The target is a LytR/AlgR family response regulator transcription factor from Ruminococcus gnavus.

Target sequence: MIRIGIVDDEEIMRLKIHQCIKEILKEQESVEIRSYDCAEDFLEEVQKKTRFDILFSDIQMLEMNGLELGKRLQKDVPNLYIIYITAYMEYAVESYKISAYQYILKEDMEIRLPQITRKLLNQIQHEYAQFRIVGTNGIQKKIYFRDIIYGKRKIASTCSKSSDVR

Starting minibinder sequence: MDDQEAREEELKKMLALIAFFRYILRRLYKANKNPEFRKRIKEMQKMVDKMEDILEDKIFEARRERRRERQ

Predicted complex (target, then binder):
């Protein structure tokens, strides 16, 4: 199951994003969409170990803006595809240091969001088709390669921390 | 940061620049209604779409390479 988060403080925009996603879903696709009116509520779900594959986020929100949200998520959920939807593209580019998968202008959303979402759904489904079965003595688990997070370099880097200065 | 993680971050920065370029093309399209000018803007938008696809596919490739190296 693919899980999509929507974070925007405007209900009309959350519903619009939701509708755009629903219009391109295929019948056989297992997709769950969860909507949040602030970044903090989304982060709480992530801290409860709810996994998200795609996040659509507004940049300008009152308490925590979407760029700060994305920066935190990049550390904790590096495989999350983050798409910003914004009214002000100049503002998003000025904050260039925070890398997202895509930036969509709100006025282009009805054309661009379906195209980007379809491409990502196809890619994520391909990534979920790759897994390894682990376990012994009749207890077996699937470990999807998509769930192997690059951040496990911290576990591996315990042996090579001194070489990161360059 | 390993080579594949740094490569993905660079690719994402390029996508941010592509997004800004797409925005500029849209503003130019709105600002000038001359049919020949608009035709050229549409051609540029198609080229931007192709560059975007290339960069997105490179991000997918960088993520696959990280997973392979972690096996």
């Amino acid at each position: 199951m693919i899980r999509i988060g929507i974070v925007d403080d405007e209900e009309i925009m959350r519903l619009k994003i939701h509708q755009c996603i629903k219009e391109i879903l295929k019948e056989q696709e297992s997709v769950e969409i969860r909507s949040y009116d602030c970044a903090e509520d989304f982060l709480e779900e992530v801290q409860k170990k709810t996994r998200f594959d795609i996040l659509f986020s507004d940049i300008q929100m009152l308490e925590m803006n979407g760029l700060e949200l994305g920066k935190r998520l990049q550390k904790d959920v590096p495989n999350l595809y983050i798409i910003y939807i914004t009214a002000y593209m100049e503002y998003a580019v000025e904050s260039y240091k925070i890398s997202a998968y895509q930036y969509i202008l709100k006025e282009d959303m009805e054309i661009r969001l379906p195209q980007i979402t379809r491409k990502l759904l196809n890619q994520i489904q391909h990534e979920y088709a790759q897994f390894r079965i682990v376990g012994t003595n009749g207890i077996q688990k699937k470990i999807y390669f998509r769930d192997i997070i690059y951040g496990k370099r911290k576990i591996a880097s315990t042996c090579s921390k001194s070489s990161d200065v360059r | 940061m390993d080579d594949q993680e740094a490569r993905e971050e660079e690719l994402k920065k390029m996508l941010a620049l592509i997004a800004f370029f797409r925005y500029i093309l849209r503003r130019l399209y709105k600002a000038n209604k001359n049919p020949e000018f608009r035709k050229r803007i549409k051609e540029m938008q198609k080229m931007v779409d192709k560059m975007e696809d290339i960069l997105e596919d490179k991000i997918f490739e960088a993520r696959r390479e990280r997973r392979r190296e972690r096996q």

All structures and binding outcomes here are computer predictions, not measurements.

Trial 1. Consider F60Y, R63W and R67H in the binder's second helix. Do they raise, lower or preserve predicted binding?

Result: They lower it sharply. In the starting design, F60 packs among target Y81, Y101, K119, L120 and Q123, R63 hydrogen-bonds to the backbone of target P78 and N79, and R67 forms a salt bridge with target E127. The variant cannot be placed reliably, so its new contacts are unknown and no single replacement takes the blame.

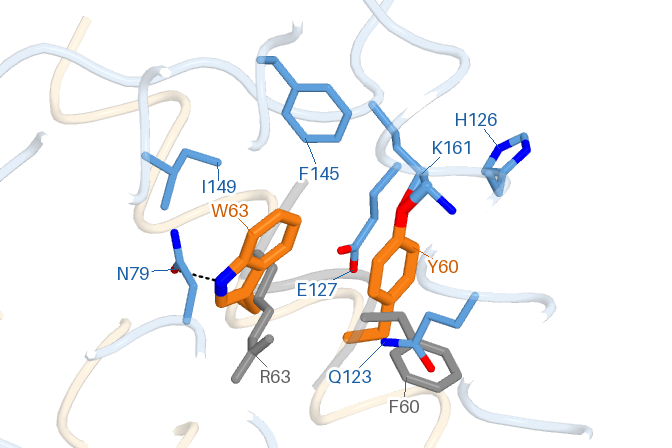
F60Y and R63W near target N79, Q123 and E127, with old side chains gray, new ones orange and target residues blue. Here and below, any dashes link polar atoms that lie close in one sampled model; some don't hold up in repeat predictions, and the text doesn't count them.

Trial 2. Is F60T predicted to be a gain-of-affinity replacement?

Result: No, predicted affinity falls steeply, and no dependable binding arrangement emerges. This time binder position 60 changes alone. Small, polar threonine probably cannot fill the space that phenylalanine occupies among the target's tyrosine rings and L120.

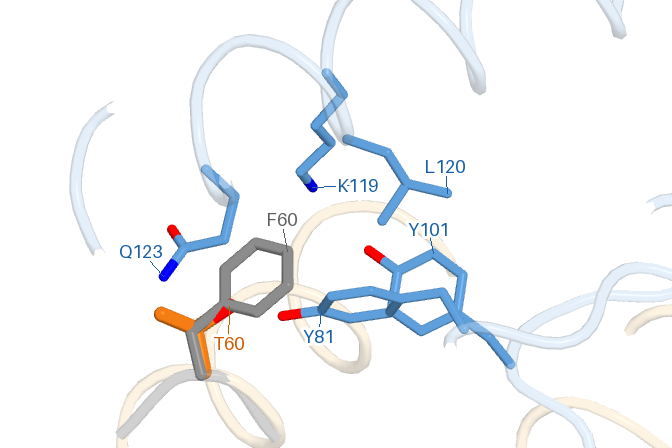
F60T beside target Y81, Y101, K119 and L120.

Trial 3. With A16Q, Y23F and F60I, is predicted binding increased, decreased or unchanged?

Result: Greatly decreased. In the first helix, binder A16 rests against target Y96 and Y103, while binder Y23 lies on target M89, E90 and L105 and hydrogen-bonds to E90. Glutamine brings a polar group to an aromatic patch, phenylalanine lacks tyrosine's hydroxyl, and isoleucine removes the ring at 60. Any could contribute, and the variant's placement is uncertain.

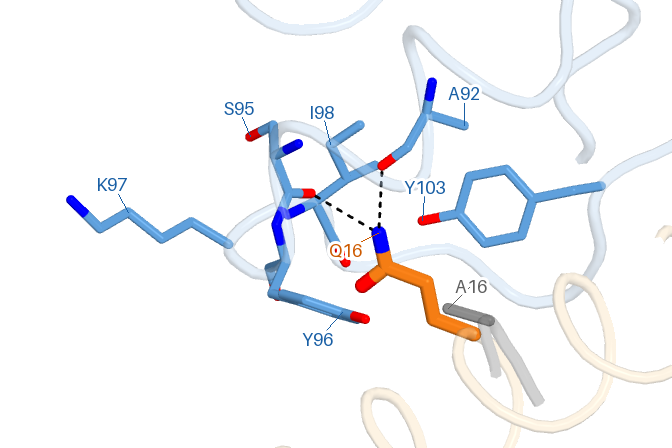
A16Q near target A92, Y96 and Y103.

Trial 4. Do L17F, A19S, I59P and R70M reduce the binder's predicted affinity?

Result: Yes, severely, leaving no trustworthy model of the complex. Binder L17, A19 and I59 originally contact target Y96, Y103 and Y101, respectively, while binder R70 only grazes the target. Proline at 59 is a plausible culprit because it disrupts helices, but its effect is not isolated.

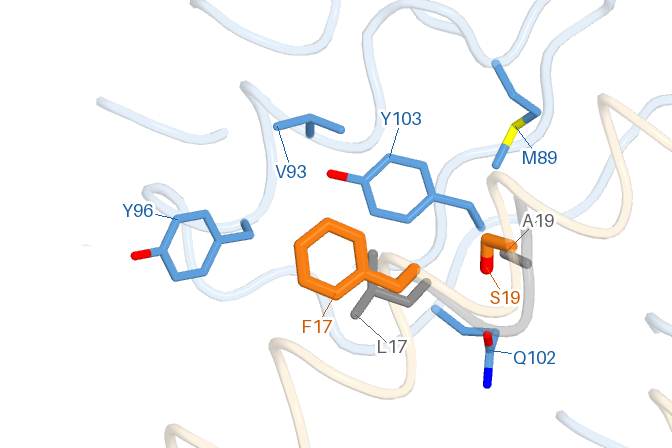
A19S and L17F near target M89, Y96 and Y103.

Trial 5. Where does the E9L, R63A variant land in predicted binding relative to the current lead, still the starting design?

Result: Below it. Binder E9 hydrogen-bonds to target Q74 and S99, and binder R63 reaches the target backbone at P78 and N79 while leaning on Y81. Neither new side chain can form hydrogen bonds, which may explain the decline, though how this variant sits is unresolved.

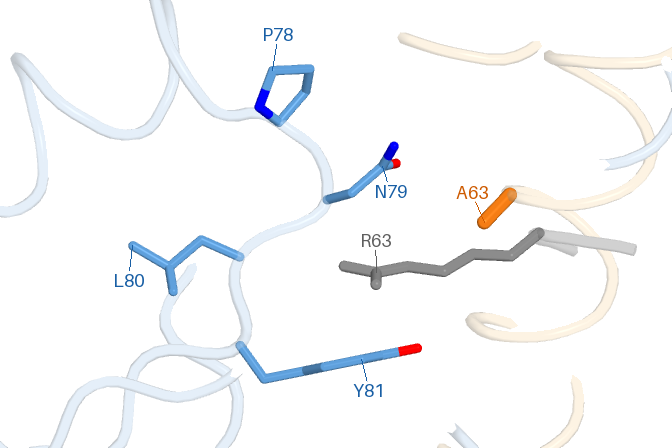
R63A beside target P78, N79 and Y81.

Trial 6. How would A16L change the binder's modelled engagement with the target?

Result: It strengthens engagement and becomes the current lead. Like alanine, binder L16 contacts target Y96 and Y103, but its larger hydrocarbon side chain probably fills the space against those rings better. The gain comes despite binder R63 losing its hydrogen bond to the backbone of target P78.

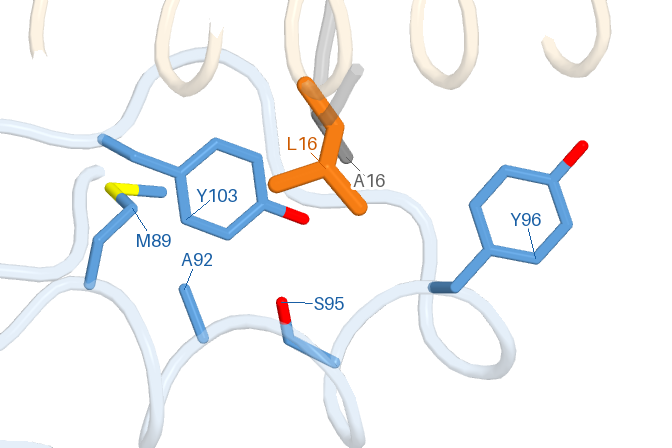
A16L near target A92, Y96 and Y103.

Trial 7. Consider E9K, F20Y, R22K and R63Q. Do they raise, lower or preserve predicted binding?

Result: They lower it drastically, with no convincing fit to the target. The replacements reverse the charge of binder E9, add a hydroxyl where binder F20 meets target M89, and keep a positive charge near target R112. They also shorten binder R63, which hydrogen-bonds to target N79 and Y81. These effects cannot be separated here.

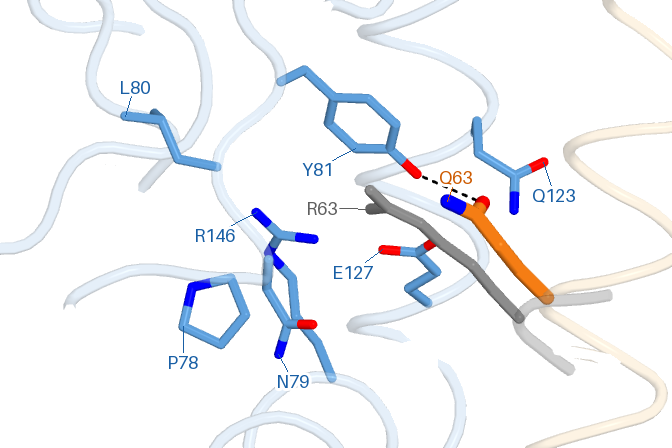
R63Q near target N79, Y81 and E127.

Trial 8. Is the combination E9D, E56Q and R70Y expected to gain affinity?

Result: No, predicted affinity declines. Binder D9 keeps the hydrogen bond to target S99 but loses the one to Q74. Binder Q56 hydrogen-bonds to target Y101 and K119, but gives up the K119 salt bridge and the bond to Q102. Binder position 70 only brushes target Y150 either way. Losing the charge at 56 is a reasonable, unproven explanation.

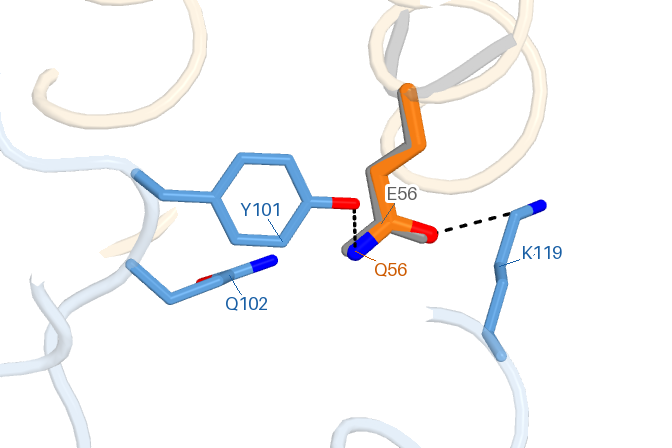
E56Q beside target Y101, Q102 and K119.

Trial 9. Classify the predicted effect of R26K, R66M and R67M on binding as increased, decreased or unchanged.

Result: Increased, and all three carry forward. Binder K26 retains the salt bridges to target E107 and D108. Binder M66 settles on target I149 and Y150, where arginine made little contact. Binder M67 lies against target E127, Q130, F145, R146 and I149, giving up a salt bridge to E127 but removing a positive charge near R146.

Elsewhere, binder R63 now pairs with target E127, and binder E8 and R63 both hydrogen-bond to target Y150. Flexible, nonpolar methionines seem to suit this partly hydrophobic patch, though the credit belongs to the set.

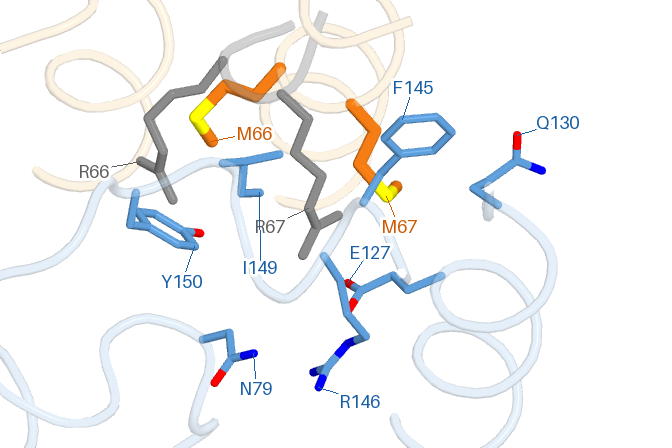
R67M and R66M near target F145, R146, I149 and Y150.

Trial 10. Does R70A reduce the binder's predicted affinity?

Result: No, it raises it, giving a new current lead. Binder R70 touches target F145 and I149, whereas alanine touches only F145, and binder E5 gains a hydrogen bond to the backbone of target G151. A long, charged side chain may be awkward beside these hydrophobic residues, but the contacts alone do not settle the reason.

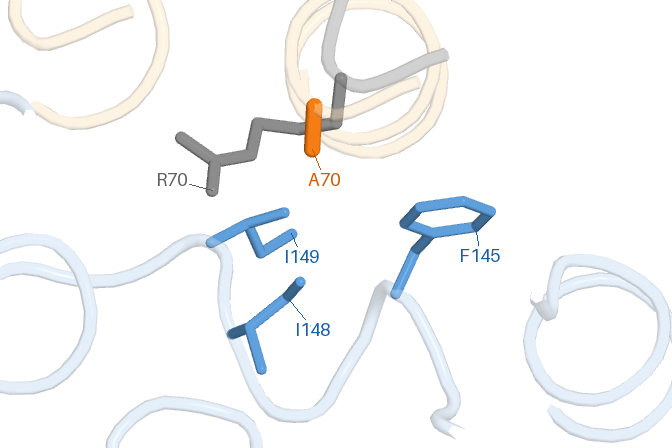
R70A near target F145, I148 and I149.

Trial 11. Where does the M1D, Y23P, D57R, F60S variant land in predicted binding relative to the current lead?

Result: Far below it, without a credible docking position. Binder M1 had touched target K154, but the other replacements look more damaging. Proline interrupts the first helix and removes binder Y23's bond to target E90, arginine replaces the acidic partner of target K119, and serine strips away the ring at binder position 60.

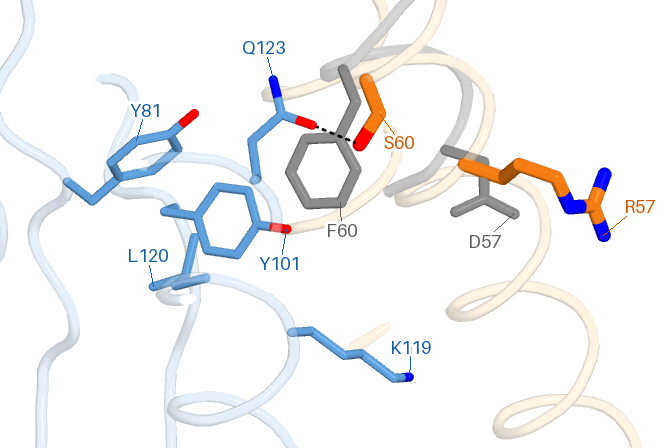
F60S and D57R near target Y81, Y101 and K119.

Trial 12. How would E5K and L16V change the binder's modelled engagement?

Result: They weaken it. Binder K5 still contacts target Y150 but loses the hydrogen bond to G151. Binder V16 meets target A92, S95 and Y96 instead of Y103. Binder L15 and L17 gain contacts with target Y101 and Y96, while binder E8 leaves target Y150 and binder Y23 loses its bond to target E90. This suggests that the first helix sits differently, through either replacement or both.

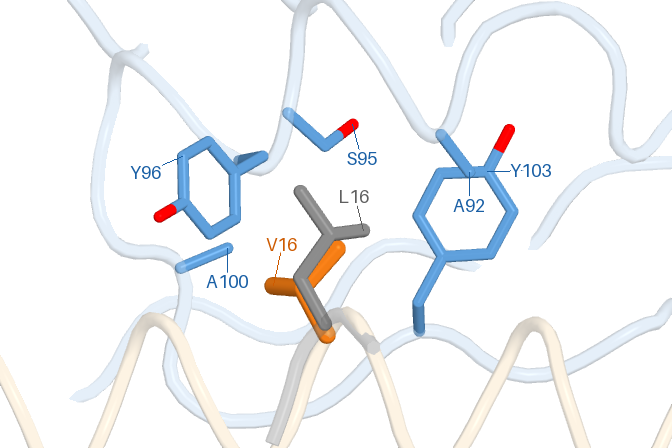
L16V near target A92, S95, Y96 and Y103.

Trial 13. Consider F20I. Does it raise, lower or preserve predicted binding?

Result: It roughly preserves it, and the current lead stays. Binder F20 covers target M89, A92 and V93, while isoleucine keeps only V93. A smaller hydrophobic side chain apparently suffices here.

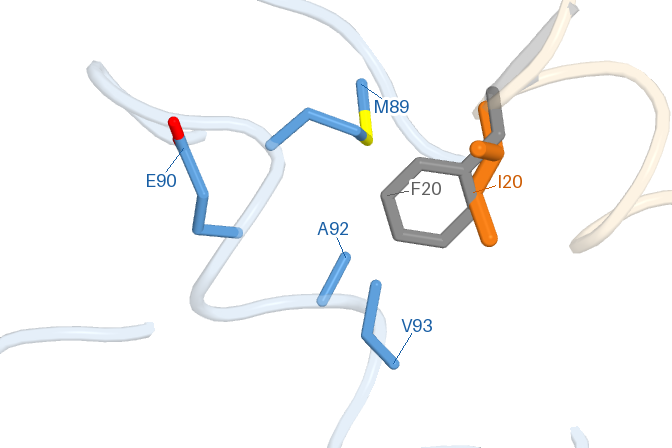
F20I beside target M89, A92 and V93.

Trial 14. Is E9K predicted to be a gain-of-affinity replacement?

Result: No, predicted affinity is essentially unchanged, so it is not adopted. Binder K9 only skims target Q74 and S99, to which glutamate hydrogen-bonds. Those bonds appear dispensable, hinting that the declines in trials 5, 7 and 8 owe more to the other replacements.

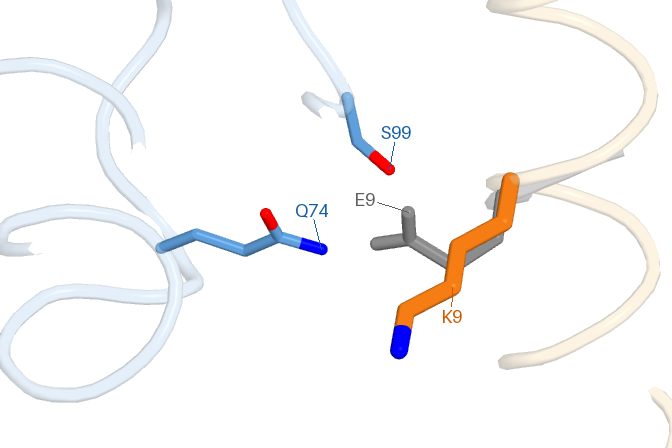
E9K near target Q74 and S99.

Trial 15. With E9K, K13F, E52D and R64D, is predicted binding increased, decreased or unchanged?

Result: Increased, and all four enter the current lead. Binder F13 packs against target Y96, where lysine had no stable contact. Binder D52 keeps the hydrogen bond to target Q102 and the salt bridge to R112. Binder D64 hydrogen-bonds to target Q123 and H126, where arginine merely rested on H126, and binder D53 regains a backbone hydrogen bond with target K119. Since E9K alone is neutral and again makes little contact, the added ring packing and polar bonds are likelier sources of the gain.

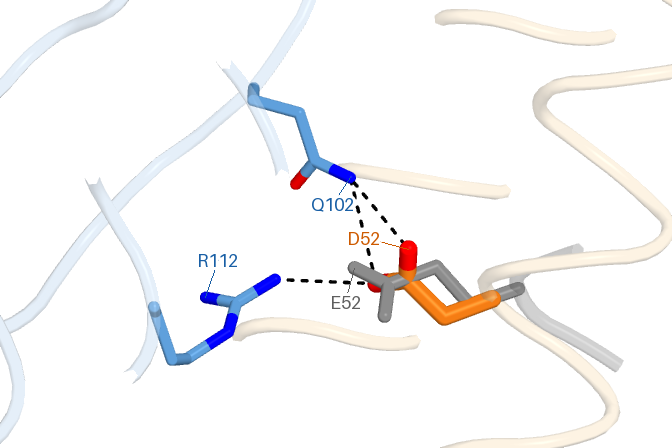
E52D beside target Q102 and R112.

Trial 16. Do M1P and K42E reduce the binder's predicted affinity?

Result: No, they raise it, and both are kept. Binder P1 just brushes target K154, where methionine had no lasting contact, and binder position 42 has no steady partner before or after. Elsewhere, binder Y23 packs against target E90 and binder R27 forms a salt bridge with it. Any benefit seems indirect, as the replaced residues' contacts do not explain it.

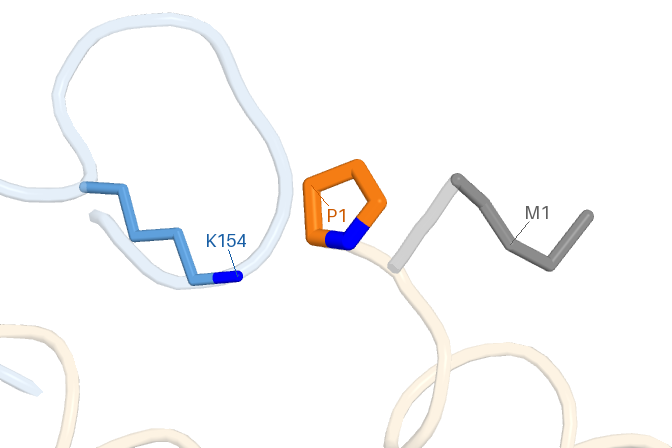
M1P near target K154, with the old binder laid onto the new pose.

Trial 17. Where does the K9Y, F20Y, D53W, Q71M variant land in predicted binding relative to the current lead?

Result: Far below it, despite some added packing. Binder Y9 reaches target I98, binder Y20 keeps target M89 and V93, and binder M71 adds target R132 to its F145 contact. However, binder W53 touches target K119 without aspartate's salt bridge, binder E8 loses target Y150, and binder K12 loses its bond to the backbone of target S99. These losses, or the hydroxyl at 20 beside nonpolar residues, may outweigh the additions.

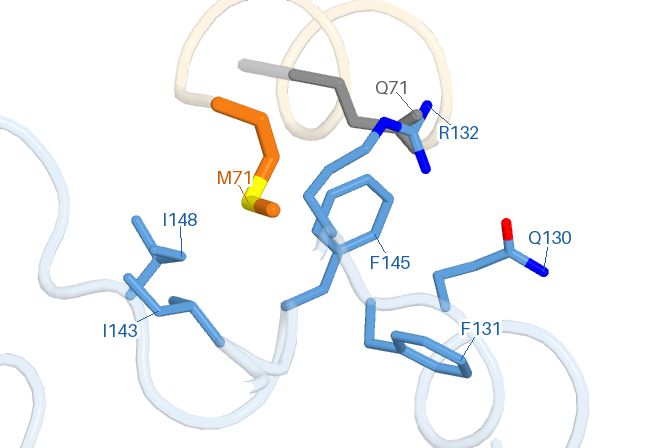
Q71M near target R132 and F145.

The best design overall comes from trial 16, with a confidently modelled interface and far better predicted binding than the start. It carries M1P, E9K, K13F, A16L, R26K, K42E, E52D, R64D, R66M, R67M and R70A.

Final sequence: PDDQEAREKELKFMLLLIAFFRYILKRLYKANKNPEFRKRIEEMQKMVDKMDDILEDKIFEARDEMMREAQ

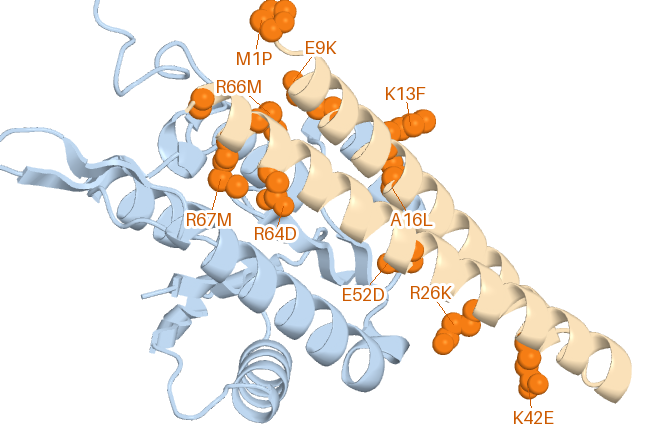
The final complex, with the target pale blue, the binder pale orange and side chains that differ from the start as orange spheres.

The predictions favor a hydrophobic core on both binder helices. Single replacements support phenylalanine at binder position 60, against target Y81, Y101 and L120, and leucine at 16, against target Y96 and Y103. They also favor alanine over arginine at binder position 70, accept phenylalanine or isoleucine at 20, and accept either charge at 9. Grouped replacements support binder F13 on target Y96, and methionines at binder positions 66 and 67 on the target patch around F145, I149 and Y150.

Around that core, the models favor matched polar partners. Acidic binder residues 52, 53, 56 and 57 face target R112 and K119, and basic binder residues 26, 27 and 30 face target E90, E107 and D108. Binder Y23 bonds to target E90, binder R63 to target N79, Y81, E127 and Y150, and binder D64 to target Q123 and H126.

The clearest thing to avoid is a small polar residue at binder position 60. On the weaker evidence of combined replacements, the predictions also disfavor proline within the helices, tyrosine at 20, replacing R63, and removing the binder's acidic side chains around target K119.